Mutating a minibinder against a Burkholderia killing trait protein

The target is a killing trait domain-containing protein from Burkholderia, possibly a single domain of it.

Target sequence: MSITNAQIQGIAAPRPLVEALEALNSSTLTADAIAQLQVSTEEKNAMLAVLNSTATRVGINSMSISLPVKSVLLAIAGV

Starting minibinder sequence: SKISKSALKDLGVDADSVDLSDEKRDNFLKNIENYMLGLRDEDPALFKKYKAILEKYPDEFADVLKEINA

In silico complex, binder last:
Amino acid sequence: MSITNAQIQGIAAPRPLVEALEALNSSTLTADAIAQLQVSTEEKNAMLAVLNSTATRVGINSMSISLPVKSVLLAIAGV
Amino acid sequence: SKISKSALKDLGVDADSVDLSDEKRDNFLKNIENYMLGLRDEDPALFKKYKAILEKYPDEFADVLKEINA
């Protein structure tokens, strides 16, 4: 089961990232949209891994992204 | 209570670009708790690293610390 938008809104992140994660959670985010985000390369790579169903717990936990973003990405990915 | 900018920064959050209302703060703390509980069995070294950060702010993370220490 995916997480709720309320949980995503609690990640203490800029609105563009919050909105992207909401779109990822609802399966409406595209790779082109990720590429155009004004966020870090690691954040884009993490979202792409979730979008492409290649994300792993070890992979996400090792990335240079914030703890709240790791939490949301893992919940969205179901891993 | 409010989550300090120092705590946010230690967790990798850019505190200058965020708005953490009371409702968002509760969800923020729940997200941290869930992440830490999942990490505890899977990566004890990273769990210890993040737990040490939370312990720097024990009033702000009191409920999280209670749950992950249970």

All structures and outcomes here are predicted by a model, not measured, and real binding may differ.

The first candidate mutates binder glycine 12 to aspartate, and it ranks worse than the parent sequence. This loop glycine only grazes the target's Ser66, whereas aspartate rests against it. Other contacts appear too, but binder Val13 and Leu20 leave target Ala12, and binder Asn27 loses its hydrogen bond to the backbone of target Ala6. The loop may need glycine's flexibility to sit well.

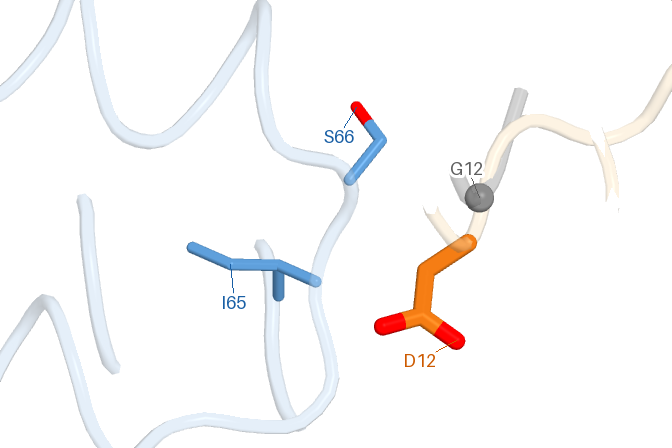
Binder glycine 12 to aspartate beside target Ile65 and Ser66, with the old residue in gray, the new one in orange and the target's residues in blue. Throughout, dashed lines are the polar contacts of just the one model drawn; the text counts only contacts that most of the models share.

Changing leucine 39 to tyrosine, in the binder's second helix, sends computed binding sharply down. Leucine sits at the fringe of the interface, just brushing target Asn61. With tyrosine, the model cannot place the binder reliably, which suggests that the larger ring does not fit.

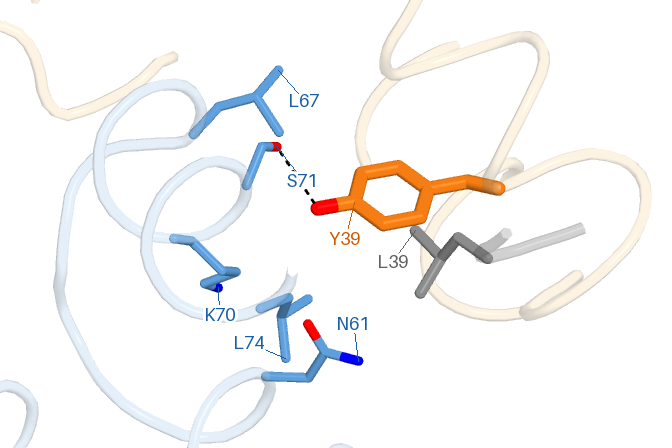
Binder leucine 39 to tyrosine, with target Asn61, Leu67, Lys70, Ser71 and Leu74.

With glutamate 42 mutated to isoleucine in the same helix, the ranking is essentially unchanged. Both side chains lie against target Arg57. Glutamate could in principle pair with arginine's positive charge, but an uncharged replacement does as well, so that attraction seems to add little.

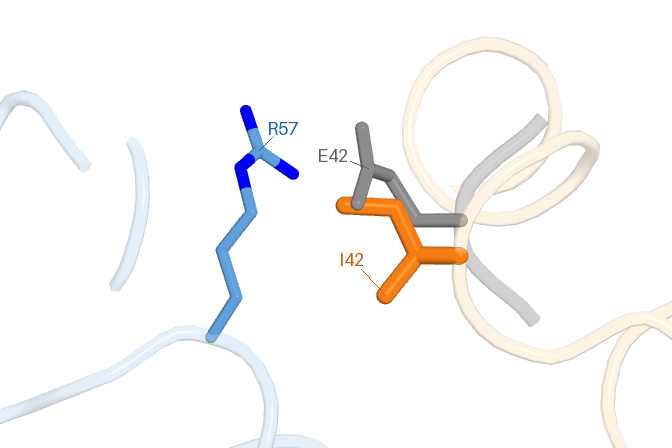
Binder glutamate 42 to isoleucine, next to target Arg57.

Lysine 48 to alanine, in the binder's third helix, leaves computed binding about level. Neither residue makes lasting contact with the target, which probably explains why the long, charged side chain is dispensable.

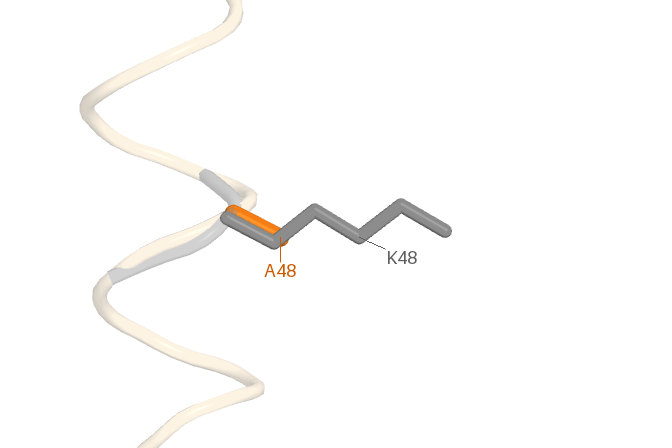
Binder lysine 48 to alanine, with no target residue near enough to show.

The next candidate takes tyrosine 35 to tryptophan and ranks far worse. From the second helix, the tyrosine hydrogen bonds to target Asn61 and nestles against that residue, Leu67, Lys70, Ser71 and Leu74. Tryptophan gives no dependable binding arrangement. It is still aromatic, but it is bulkier and lacks the hydroxyl, and either difference could spoil a close fit.

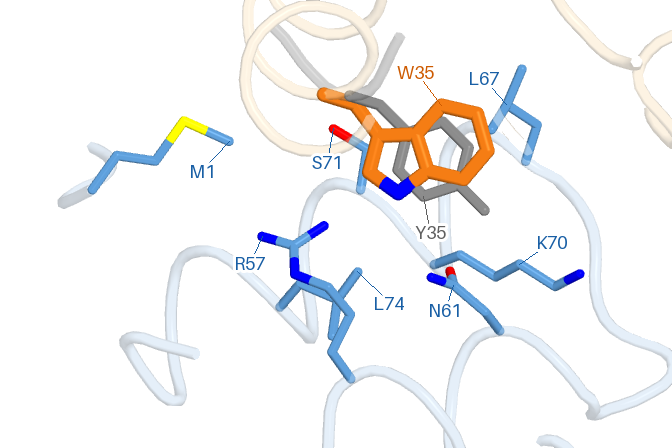
Binder tyrosine 35 to tryptophan, among target Met1, Arg57, Asn61, Leu67, Lys70, Ser71 and Leu74.

Mutating asparagine 27 to leucine, earlier in that helix, makes little difference to the ranking. Asparagine hydrogen bonds to the backbone of target Ala6 and leans on Ala6 and Gln7. Leucine cannot form that bond and settles against target Gly10 instead, a contact that may offset the loss.

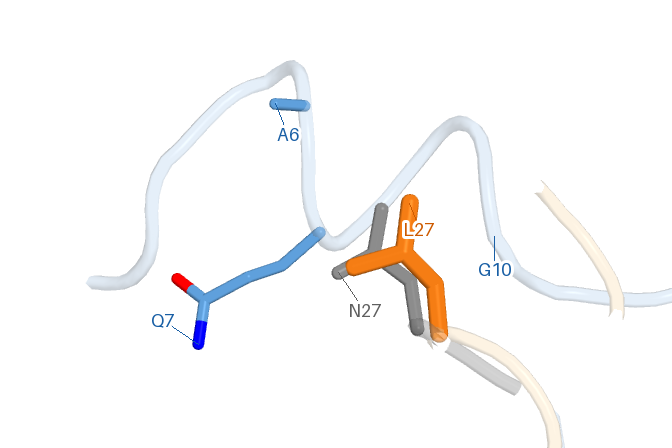
Binder asparagine 27 to leucine, near target Ala6, Gln7 and Gly10.

Computed binding holds steady when glutamate 42 is changed to asparagine. The contact with target Arg57 persists, again without a negative charge. Elsewhere, binder Asn27 and Asn31 give up hydrogen bonds to the backbone of target Ala6 and Gln7, while Asn31 gains one to target Ser71. Binder Asn27 and Ile32 also meet target Gly10 and Pro68, respectively, and these exchanges appear to balance.

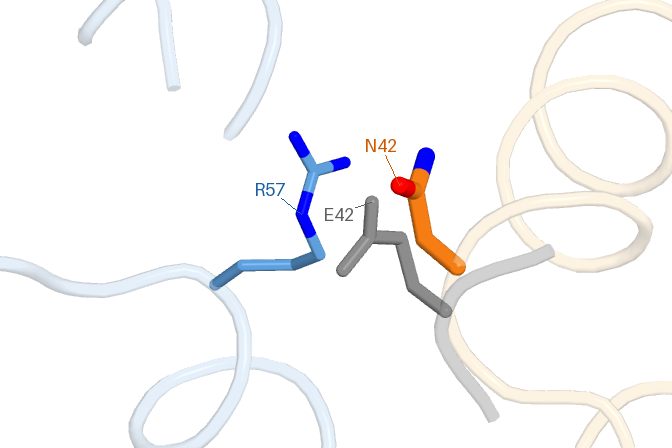
Binder glutamate 42 to asparagine, next to target Arg57.

Aspartate 19 to phenylalanine, in the loop before the binder's second helix, ranks better. Neither residue stays in touch with the target, but binder Asn31 gains a hydrogen bond to the backbone of target Gly10. The benefit is probably indirect, perhaps through a change in how the loop settles. Phe19 becomes part of the parent sequence.

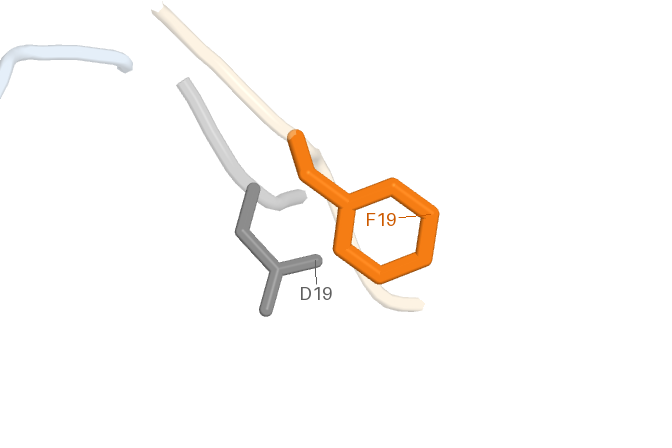
Binder aspartate 19 to phenylalanine, with no target residue near enough to show.

A candidate with methionine 36 changed to glutamate ranks far worse than this new parent. Neither side chain at this second-helix position holds a target contact. Binder Lys24 now meets target Gly10 and Asn31 loses its bond to that residue, but these shifts hardly explain so large a drop. Methionine may support the binder's own hydrophobic packing, where a charge would be costly.

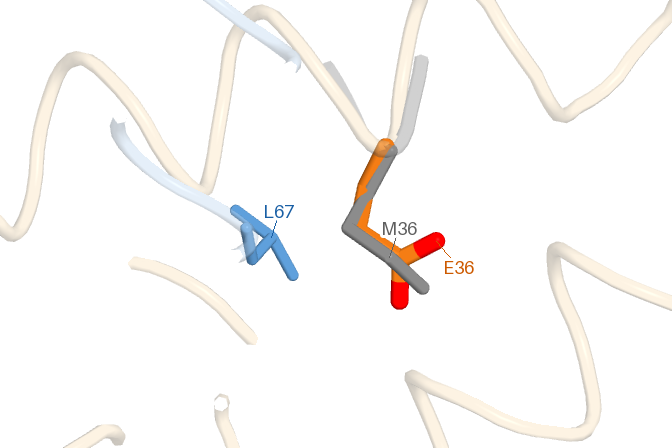
Binder methionine 36 to glutamate, with target Leu67.

Computed binding goes up with the loop mutation serine 17 to histidine. Serine skims target Pro14, histidine has no stable target contact, and binder Val18 loses its contact with target Ala13. The contacts therefore do not account for the gain. His17 joins Phe19 in the parent sequence.

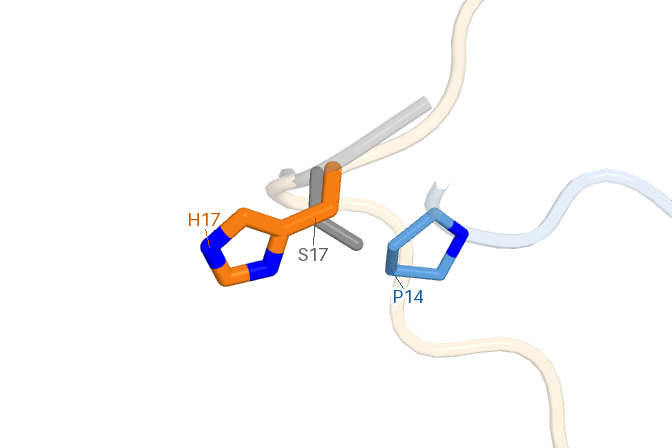
Binder serine 17 to histidine, near target Pro14.

Mutating leucine 39 to tryptophan brings computed binding steeply down. Leucine's faint contact with target Asn61 gives way to a complex the model cannot resolve with confidence. Tyrosine had the same effect, so this position seems to lack room for a large aromatic ring.

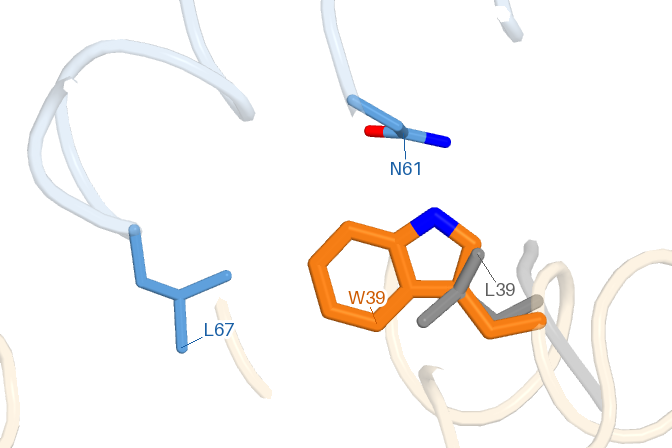
Binder leucine 39 to tryptophan, with target Asn61 and Leu67.

Asparagine 27 to leucine, now in the parent carrying His17 and Phe19, ranks worse. Leucine keeps the contact with target Ala6 but loses the hydrogen bond to its backbone, and this time it does not pack against target Gly10. New contacts from binder Leu11 to target Leu67 and from binder Val18 to target Ala13 evidently do not compensate. A mutation that is neutral in one sequence can carry a cost in another.

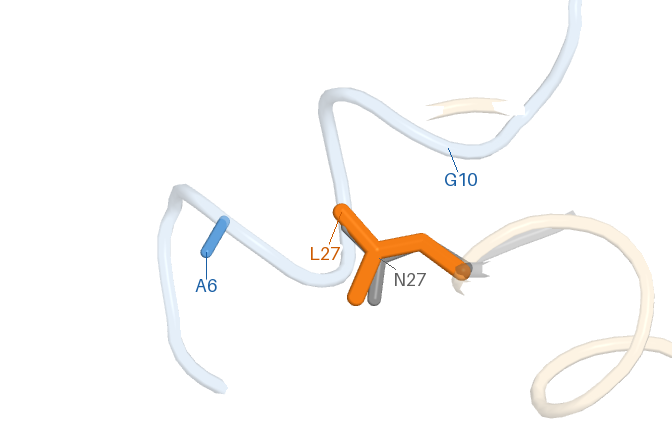
Binder asparagine 27 to leucine, near target Ala6 and Gly10.

When lysine 24 is mutated to glutamate, the candidate ranks far better. Both residues make only glancing contact with target Gln9 and Gly10. In the neighboring binder loop, His17 moves onto target Ala12 as Val18 and Leu20 leave it. No new charge pairing explains the size of the gain, though a negative charge early in the second helix may stabilize it or help reposition the loop. Glu24 is carried forward with His17 and Phe19.

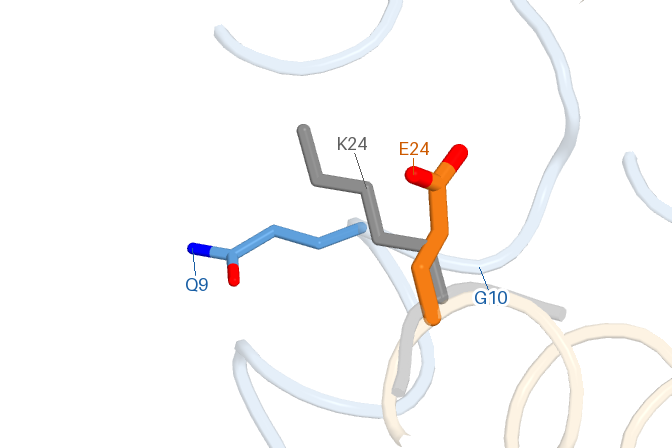
Binder lysine 24 to glutamate, near target Gln9 and Gly10.

Tyrosine 35 to methionine ranks far worse than the updated parent. The model finds no trustworthy placement without the tyrosine's hydrogen bond to target Asn61 and its broad packing around target Leu67, Lys70, Ser71 and Leu74. Since flexible methionine and bulky tryptophan both fall short, the site likely needs tyrosine's particular shape, its hydroxyl, or both.

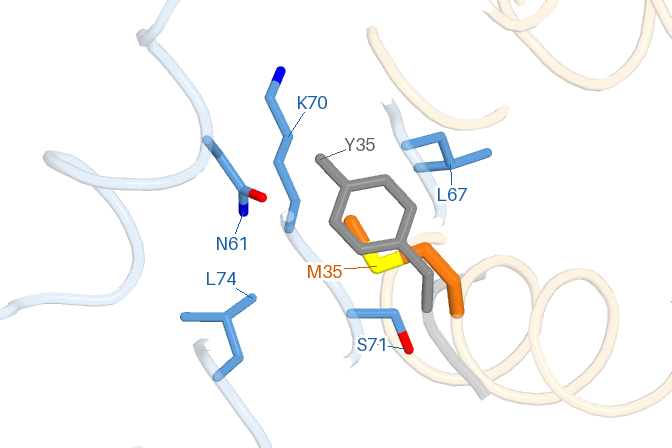
Binder tyrosine 35 to methionine, among target Asn61, Leu67, Lys70, Ser71 and Leu74.

Changing lysine 30 to aspartate in the second helix leaves the ranking much as it was. Lysine only brushes target Gln7, and aspartate makes no lasting contact. Reversing the charge seems unimportant at this edge of the interface, and the parent keeps Lys30.

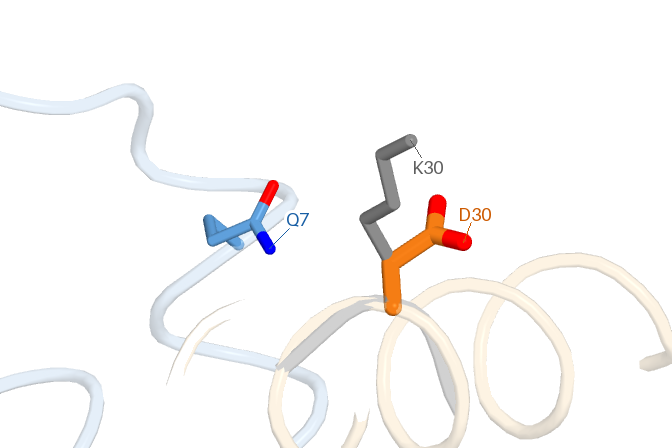
Binder lysine 30 to aspartate, near target Gln7.

With asparagine 27 mutated to tyrosine, computed binding goes down. The ring lies against target Ala6 and Gln7, but the hydrogen bond to the Ala6 backbone disappears. Binder Phe19 reaches target Ala12, while binder Phe28 loses contact with target Ile11. As with leucine, a larger side chain offers no advantage, and in the later parents the small amide appears to fit best.

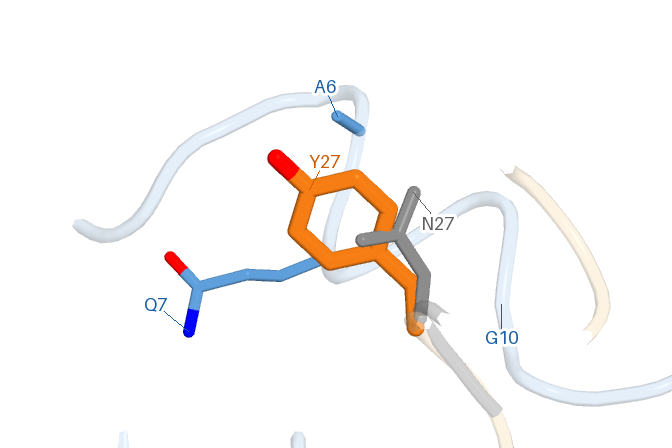
Binder asparagine 27 to tyrosine, near target Ala6, Gln7 and Gly10.

The best design combines serine 17 to histidine, aspartate 19 to phenylalanine and lysine 24 to glutamate. It ranks far better than the starting minibinder, and its interface is predicted with confidence.

Final sequence: SKISKSALKDLGVDADHVFLSDEERDNFLKNIENYMLGLRDEDPALFKKYKAILEKYPDEFADVLKEINA

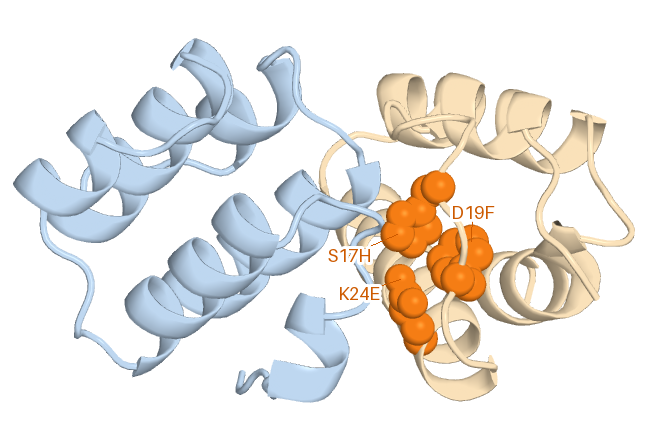
The whole final complex, with the target in pale blue, the binder in pale orange and the side chains that differ from the start as orange spheres.

For this target, the predictions favor a binder whose second helix carries the interface. Tyr35 is the clearest requirement, hydrogen bonding to target Asn61 and packing against Leu67, Lys70, Ser71 and Leu74. Asparagine suits binder position 27, where it bonds to the backbone of target Ala6, and Asn31 similarly engages the target backbone at Gln7 and Gly10.

Hydrophobic side chains fill out the modelled interface. Binder Phe28 covers target Gly10, Ile11, Ala12 and Pro68, with Val13 and Ile32 also on Pro68. Binder Leu46 rests on target Asn61 and Tyr50 on target Leu67, whose backbone hydrogen bonds to that of binder Leu11. These positions, like Asn31, were never mutated, so their importance is inferred from structure alone.

At the margins, the predictions favor histidine at binder position 17, phenylalanine at 19 and glutamate at 24, probably for largely indirect reasons. They tolerate the changes tried at 30, 42 and 48, and show no need for an acidic residue opposite target Arg57. They argue against aspartate in place of Gly12, larger side chains at 27, replacing Tyr35, glutamate in place of Met36 and bulky aromatic rings in place of Leu39.